Scientist: The target is an SRPBCC family protein from Streptomyces: MPNDPQRQNPQPGRDLQQAQPVLPGQRREPQAPQHSQRQPQRYAEARAHRVMDRAADAVWHEVRDFPALAAWHPGIASSTAHPGNPHVRDLVTTDGIRLTEALHSVDDTLMTLEYGFVAHPFPLTDYRARMEVRPEGDSRCSVTWTATFRPAEGDGAALAAQFEAGVFVVGLEALAARGRG

The starting minibinder is: SEDDLEEYSLLVIETKSHYVRILFNKDGVLVASQPFPKDEFLDLSEYPEYDIDDPEWAPEVIRRQAKGILRFFKRLFGPSVKARGFKRKMPPKQ

Structure prediction before any mutation:
Amino acid sequence: MPNDPQRQNPQPGRDLQQAQPVLPGQRREPQAPQHSQRQPQRYAEARAHRVMDRAADAVWHEVRDFPALAAWHPGIASSTAHPGNPHVRDLVTTDGIRLTEALHSVDDTLMTLEYGFVAHPFPLTDYRARMEVRPEGDSRCSVTWTATFRPAEGDGAALAAQFEAGVFVVGLEALAARGRG
Amino acid sequence: SEDDLEEYSLLVIETKSHYVRILFNKDGVLVASQPFPKDEFLDLSEYPEYDIDDPEWAPEVIRRQAKGILRFFKRLFGPSVKARGFKRKMPPKQ
């Protein structure tokens, strides 16, 4: 088993997954897989978009508060800042799954943020997500939530649909409803 | 030494085409997850195997996560997805 002590990367979230340990149950005799010549997996994409009767700055203030996801997303039972690092959030889903996510960038002028997984159980690698809020006048906005990832199996369409329906659409619906009184 | 080892819980999810190996530390934190194609050799015979509902496998916080993860994979890949539990003492990641 490789002895790879933690090494902090300077950019939160983008490099945290690179330090994964060798797992128990890995092959005892590593071999060059016959399929090492396979074409690289394509990226899959998940996307949702919603117009909201809410002012852009109000929505953005909720979205940009990275550790406070559970305040608006009904699929998240709890969310907290990782100890000592407010750019990392520790999440528990309503199904009991624990996730760690890292914020890669925030742009308050463009009202965009980007993030990825640090720790997750999903059959994917290289997950990159983005949220963007755009004003649509003084009392309306639109929000776009996207992610790309390399699926572990197939073209990733079913997994992308799960993120779209179970995470993005559900979250954007809840975010929109917070302004309807 | 034995004093430097920690007990980790390992969850293996098996689909039709691959495994996902998921490692939890003693505090129930998911510390690693790796997909593993079935055409690569996987030998778990040296590890005692558990049902994921078995209290002897893992603490409640880990067993609840394992059930949530299994439910997610069954939605994604169908009802034939299996989950198997293992544990092993290992040097800590940190």

Colleague: All the structures and binding effects we discuss are computed predictions, not measurements.

Scientist: Would K93->I, in a binder loop, help or hurt the interaction?

Colleague: Neither, really, by prediction. K93 has no lasting contact with the target, while isoleucine rests against the target's P21. That hydrophobic touch seems to add little, so K93 stays.

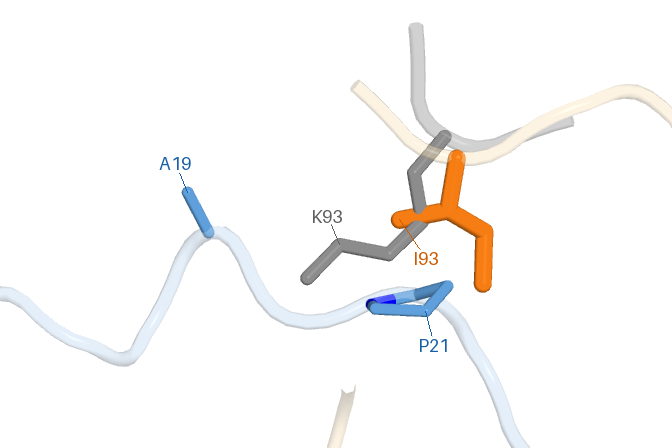
K93->I near target A19 and P21, with the old side chain gray, the new one orange and target residues blue. Throughout, dashed lines are the polar contacts of just the one model drawn; some don't hold up in repeat predictions, and the text doesn't count them.

Scientist: Does F72->A, in the binder's first helix, give stronger binding than the starting design?

Colleague: No, predicted binding weakens sharply. F72 lies against the target's F122, L159 and Q162, and with alanine the binder has no reliable placement. A methyl group probably cannot fill the ring's space on this largely hydrophobic patch. F72 stays.

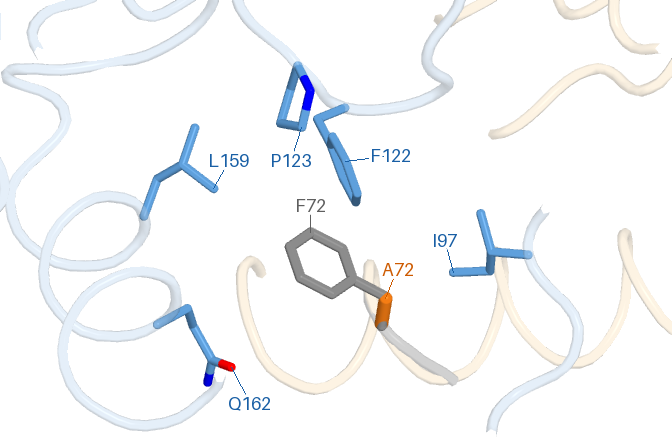
F72->A laid onto the earlier pose, with target I97, F122, P123, L159 and Q162.

Scientist: Sort L76->R, a turn further along that helix: stronger binder, weaker binder or no change?

Colleague: A much weaker binder, as modelled. L76 nestles among the target's P123, A158, L159 and Q162, whereas the arginine design cannot be placed with confidence. Burying a charge among mostly nonpolar neighbours is likely costly, so leucine remains.

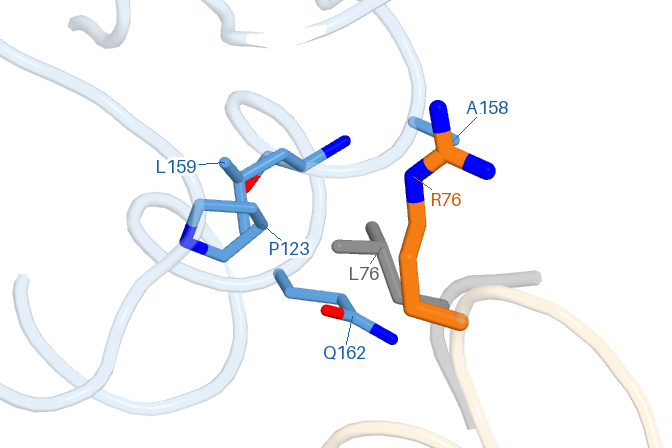
L76->R with target P123, A158, L159 and Q162.

Scientist: Would E40->W, in a binder loop, help or hurt?

Colleague: It is predicted to hurt. E40 forms a salt bridge with the target's R27, and tryptophan gives that up without finding a steady partner. The lost pairing may matter, or a large ring may simply suit this loop poorly. E40 stays.

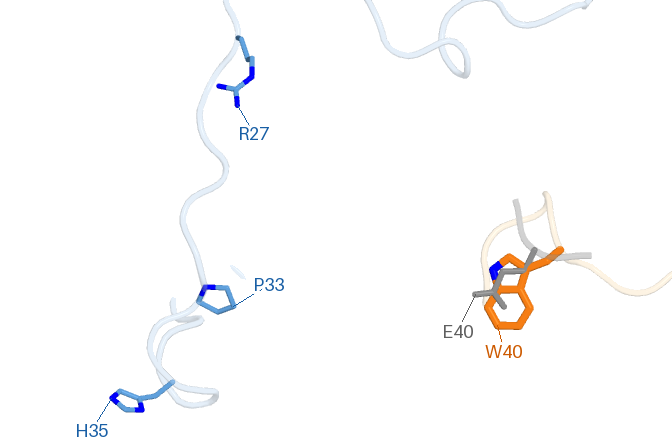
E40->W with target R27, P33 and H35.

Scientist: Does F73->Y, back in the binder's first helix, strengthen binding?

Colleague: Yes, stronger binding is predicted. Tyrosine preserves phenylalanine's contact with the target's P123 and adds a hydrogen bond to the backbone of target P121. The rings differ only by a hydroxyl, so that bond is the likely reason. This design becomes the current lead.

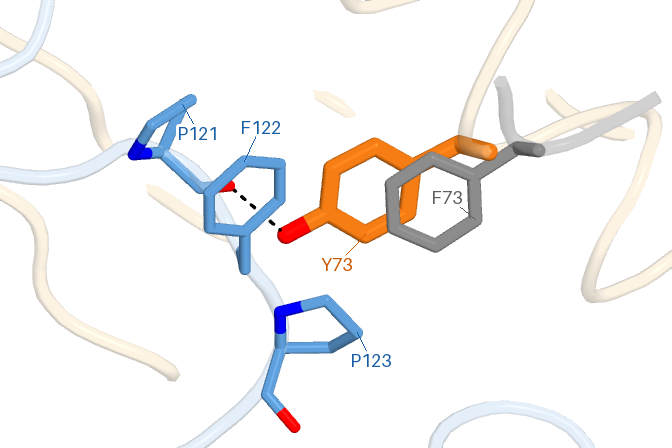
F73->Y with target P121, F122 and P123.

Scientist: With Y73 in place, where does Q65->L in the same helix fall: stronger, weaker or unchanged?

Colleague: Far weaker, in the prediction. Q65 lies against the target's R98 and hydrogen bonds to its backbone. Leucine keeps the packing but cannot make the bond. Binder I69 also loses target I97, and binder R71 loses its salt bridge to target D95. New contacts, from the binder's G28 backbone to target R98 and from binder F72 to target I97, apparently do not compensate. Q65 stays.

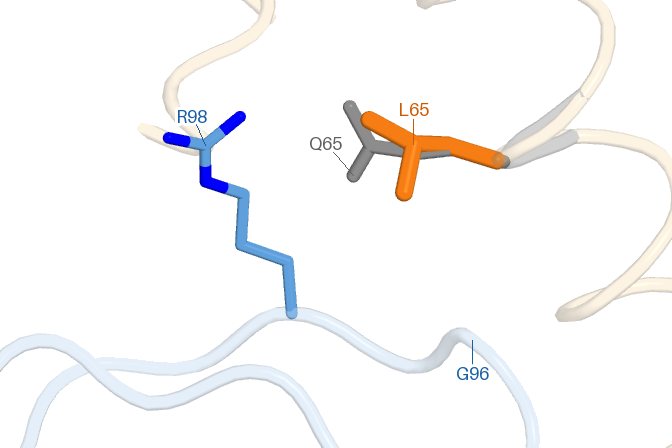
Q65->L with target G96 and R98, the old binder laid onto the new pose.

Scientist: Would E40->S help or hurt in that binder loop?

Colleague: Neither, as computed. In the current lead, E40 has no steady target partner, and serine finds none either, although the binder shifts. This suggests the earlier salt bridge is dispensable, and that tryptophan's trouble may be its bulk. The edit is not carried forward.

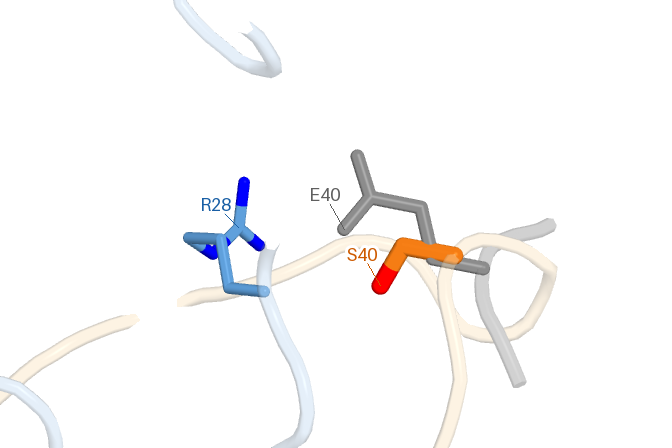
E40->S with target R28, the old binder laid onto the new pose.

Scientist: Does Q65->E in the binder's helix give stronger binding than the current lead?

Colleague: No, modelled binding weakens. Glutamate retains the packing and backbone hydrogen bond at the target's R98, adds a salt bridge to it and touches target G96. These contacts look favorable and do not explain the loss. Glutamine is retained.

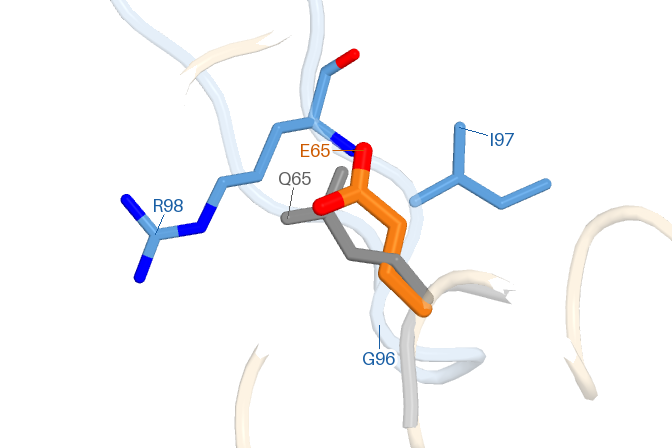
Q65->E with target G96, I97 and R98, the old binder laid onto the new pose.

Scientist: Is R21->W, in the binder's second strand, a stronger binder, a weaker one or no change?

Colleague: Essentially no predicted change. Neither the current lead's arginine nor the tryptophan engages the target consistently. The binder moves, and its F72 loses touch with target Q162, at little apparent cost. R21 stays.

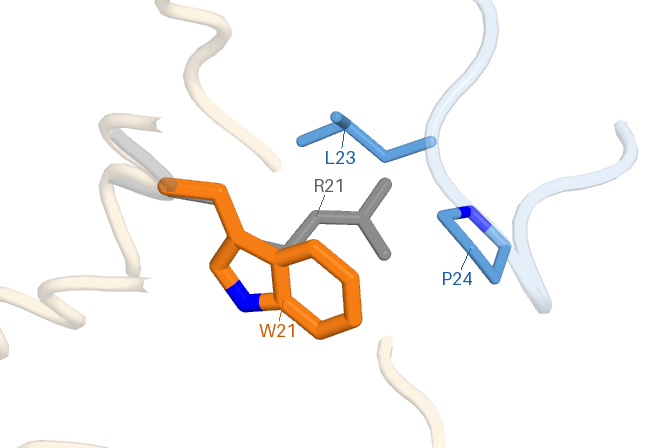
R21->W with target L23 and P24, the old binder laid onto the new pose.

Scientist: Would L30->W, in a binder loop, help or hurt?

Colleague: Hurt, according to the prediction. Leucine fits against the target's A119, H120 and P121. Tryptophan only grazes A119, and the binder changes position. The ring is probably too large for this spot, so a bigger side chain ends up with less contact. L30 stays.

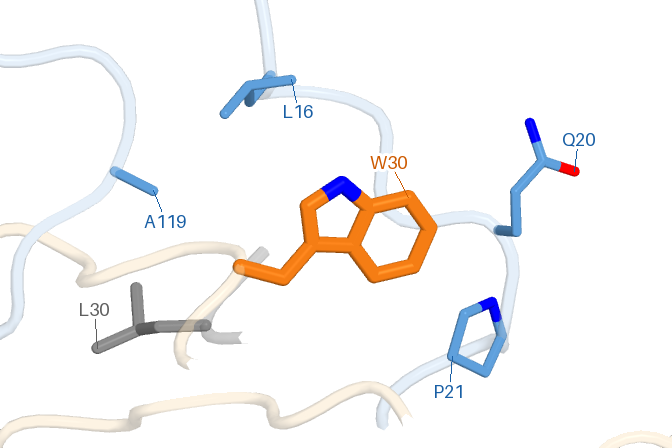
L30->W with target L16, Q20, P21 and A119, the old binder laid onto the new pose.

Scientist: Does I69->S, in the binder's first helix, bring stronger binding?

Colleague: No, binding is expected to be much weaker. Isoleucine spans the target's I97 and P121, and the serine design has no convincing bound arrangement. A small polar side chain presumably leaves a gap between those hydrophobic partners. I69 remains.

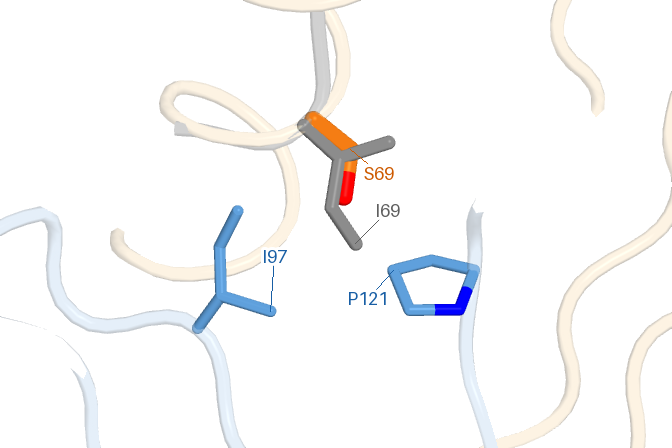
I69->S laid onto the earlier pose, with target I97 and P121.

Scientist: Sort R75->K, also in that helix: stronger, weaker or no change?

Colleague: No real change is predicted. In the current lead, R75 only brushes the target's D95 and Q162. Lysine keeps the positive charge and settles against Q162 as the binder shifts. This looks like an even trade of minor contacts, and R75 stays.

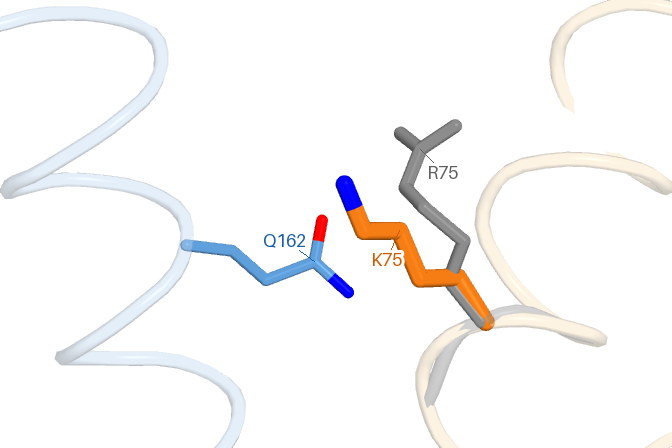
R75->K with target Q162, the old binder laid onto the new pose.

Scientist: Would Q65->W in the binder's helix help or hurt?

Colleague: It hurts predicted binding. Tryptophan covers the target's V92, G96 and R98, but the hydrogen bond to the R98 backbone disappears. The binder shifts, and its L10 gains target P24, while its I69 and R71 lose target I97 and D95, respectively. With leucine and glutamate also falling short, the site seems to prefer a neutral side chain that can reach that backbone. Q65 stays.

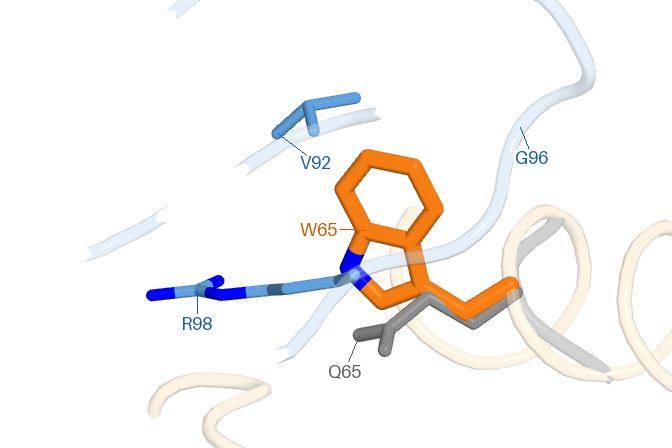
Q65->W with target V92, G96 and R98, the old binder laid onto the new pose.

Scientist: Does V20->Y, in the binder's second strand, give stronger binding than the current lead?

Colleague: Yes, predicted binding is far stronger. Valine makes no stable target contact, while tyrosine reaches the target's P123, A152 and E153 and hydrogen bonds to E153. Binder T15 also gains packing against E153. The ring plausibly fills unused space while its hydroxyl finds a polar partner. This design, carrying Y20 and Y73, becomes the current lead.

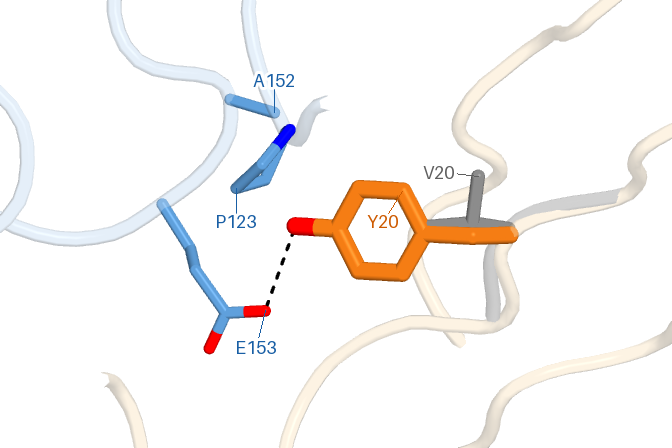
V20->Y with target P123, A152 and E153, the old binder laid onto the new pose.

Scientist: Which bin takes R88->V, in the binder's fourth strand: stronger, weaker or no change?

Colleague: No appreciable change, as modelled. Both side chains lean on the target's P24, so the charge seems unnecessary there. Binder R21 gains a hydrogen bond to the backbone of target L23, and binder F41 meets target R27, without evident benefit. R88 stays.

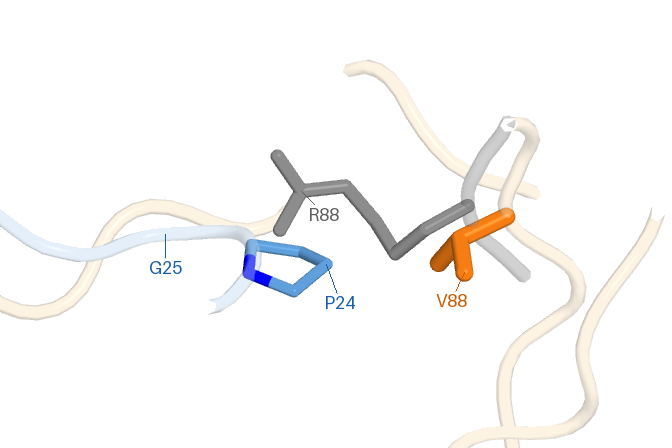
R88->V with target P24 and G25.

Scientist: Which design ranks best overall?

Colleague: The one combining F73->Y and V20->Y. It is predicted to bind far better than the start, with a confidently modelled interface. Its sequence is: SEDDLEEYSLLVIETKSHYYRILFNKDGVLVASQPFPKDEFLDLSEYPEYDIDDPEWAPEVIRRQAKGILRFYKRLFGPSVKARGFKRKMPPKQ

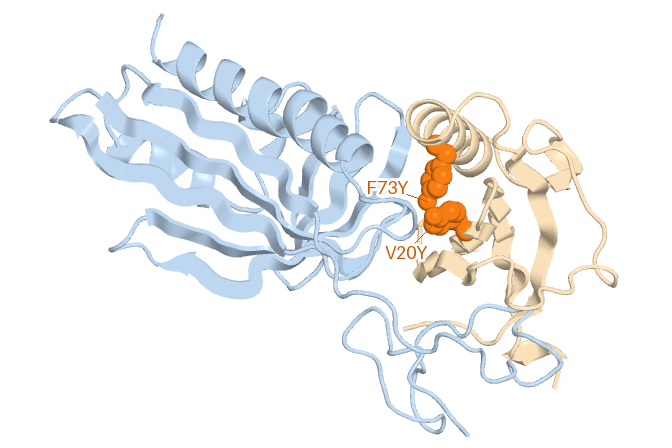
The whole final complex, with the target pale blue, the binder pale orange and the side chains from V20->Y and F73->Y as orange spheres.

Scientist: What does this target want from a binder?

Colleague: The predictions favor a hydrophobic helix face, with binder I69, F72 and L76 covering the target's I97, its P121 to P123 loop and its helix around L159. Beside that face, they favor tyrosines at binder positions 20 and 73, each combining ring packing with a hydrogen bond, to target E153 and the target's P121 backbone, respectively. They also prefer glutamine at binder position 65, against the target's R98 backbone, and a medium-sized hydrophobic residue such as leucine at binder position 30.

On the binder, they argue against shrinking I69 or F72, putting arginine at 76, placing tryptophan at 30 or 40, or trading Q65 for a hydrophobic or acidic residue. Binder positions 21, 75, 88 and 93 tolerate the edits tried but gain nothing, so an added contact alone is no promise of stronger predicted binding.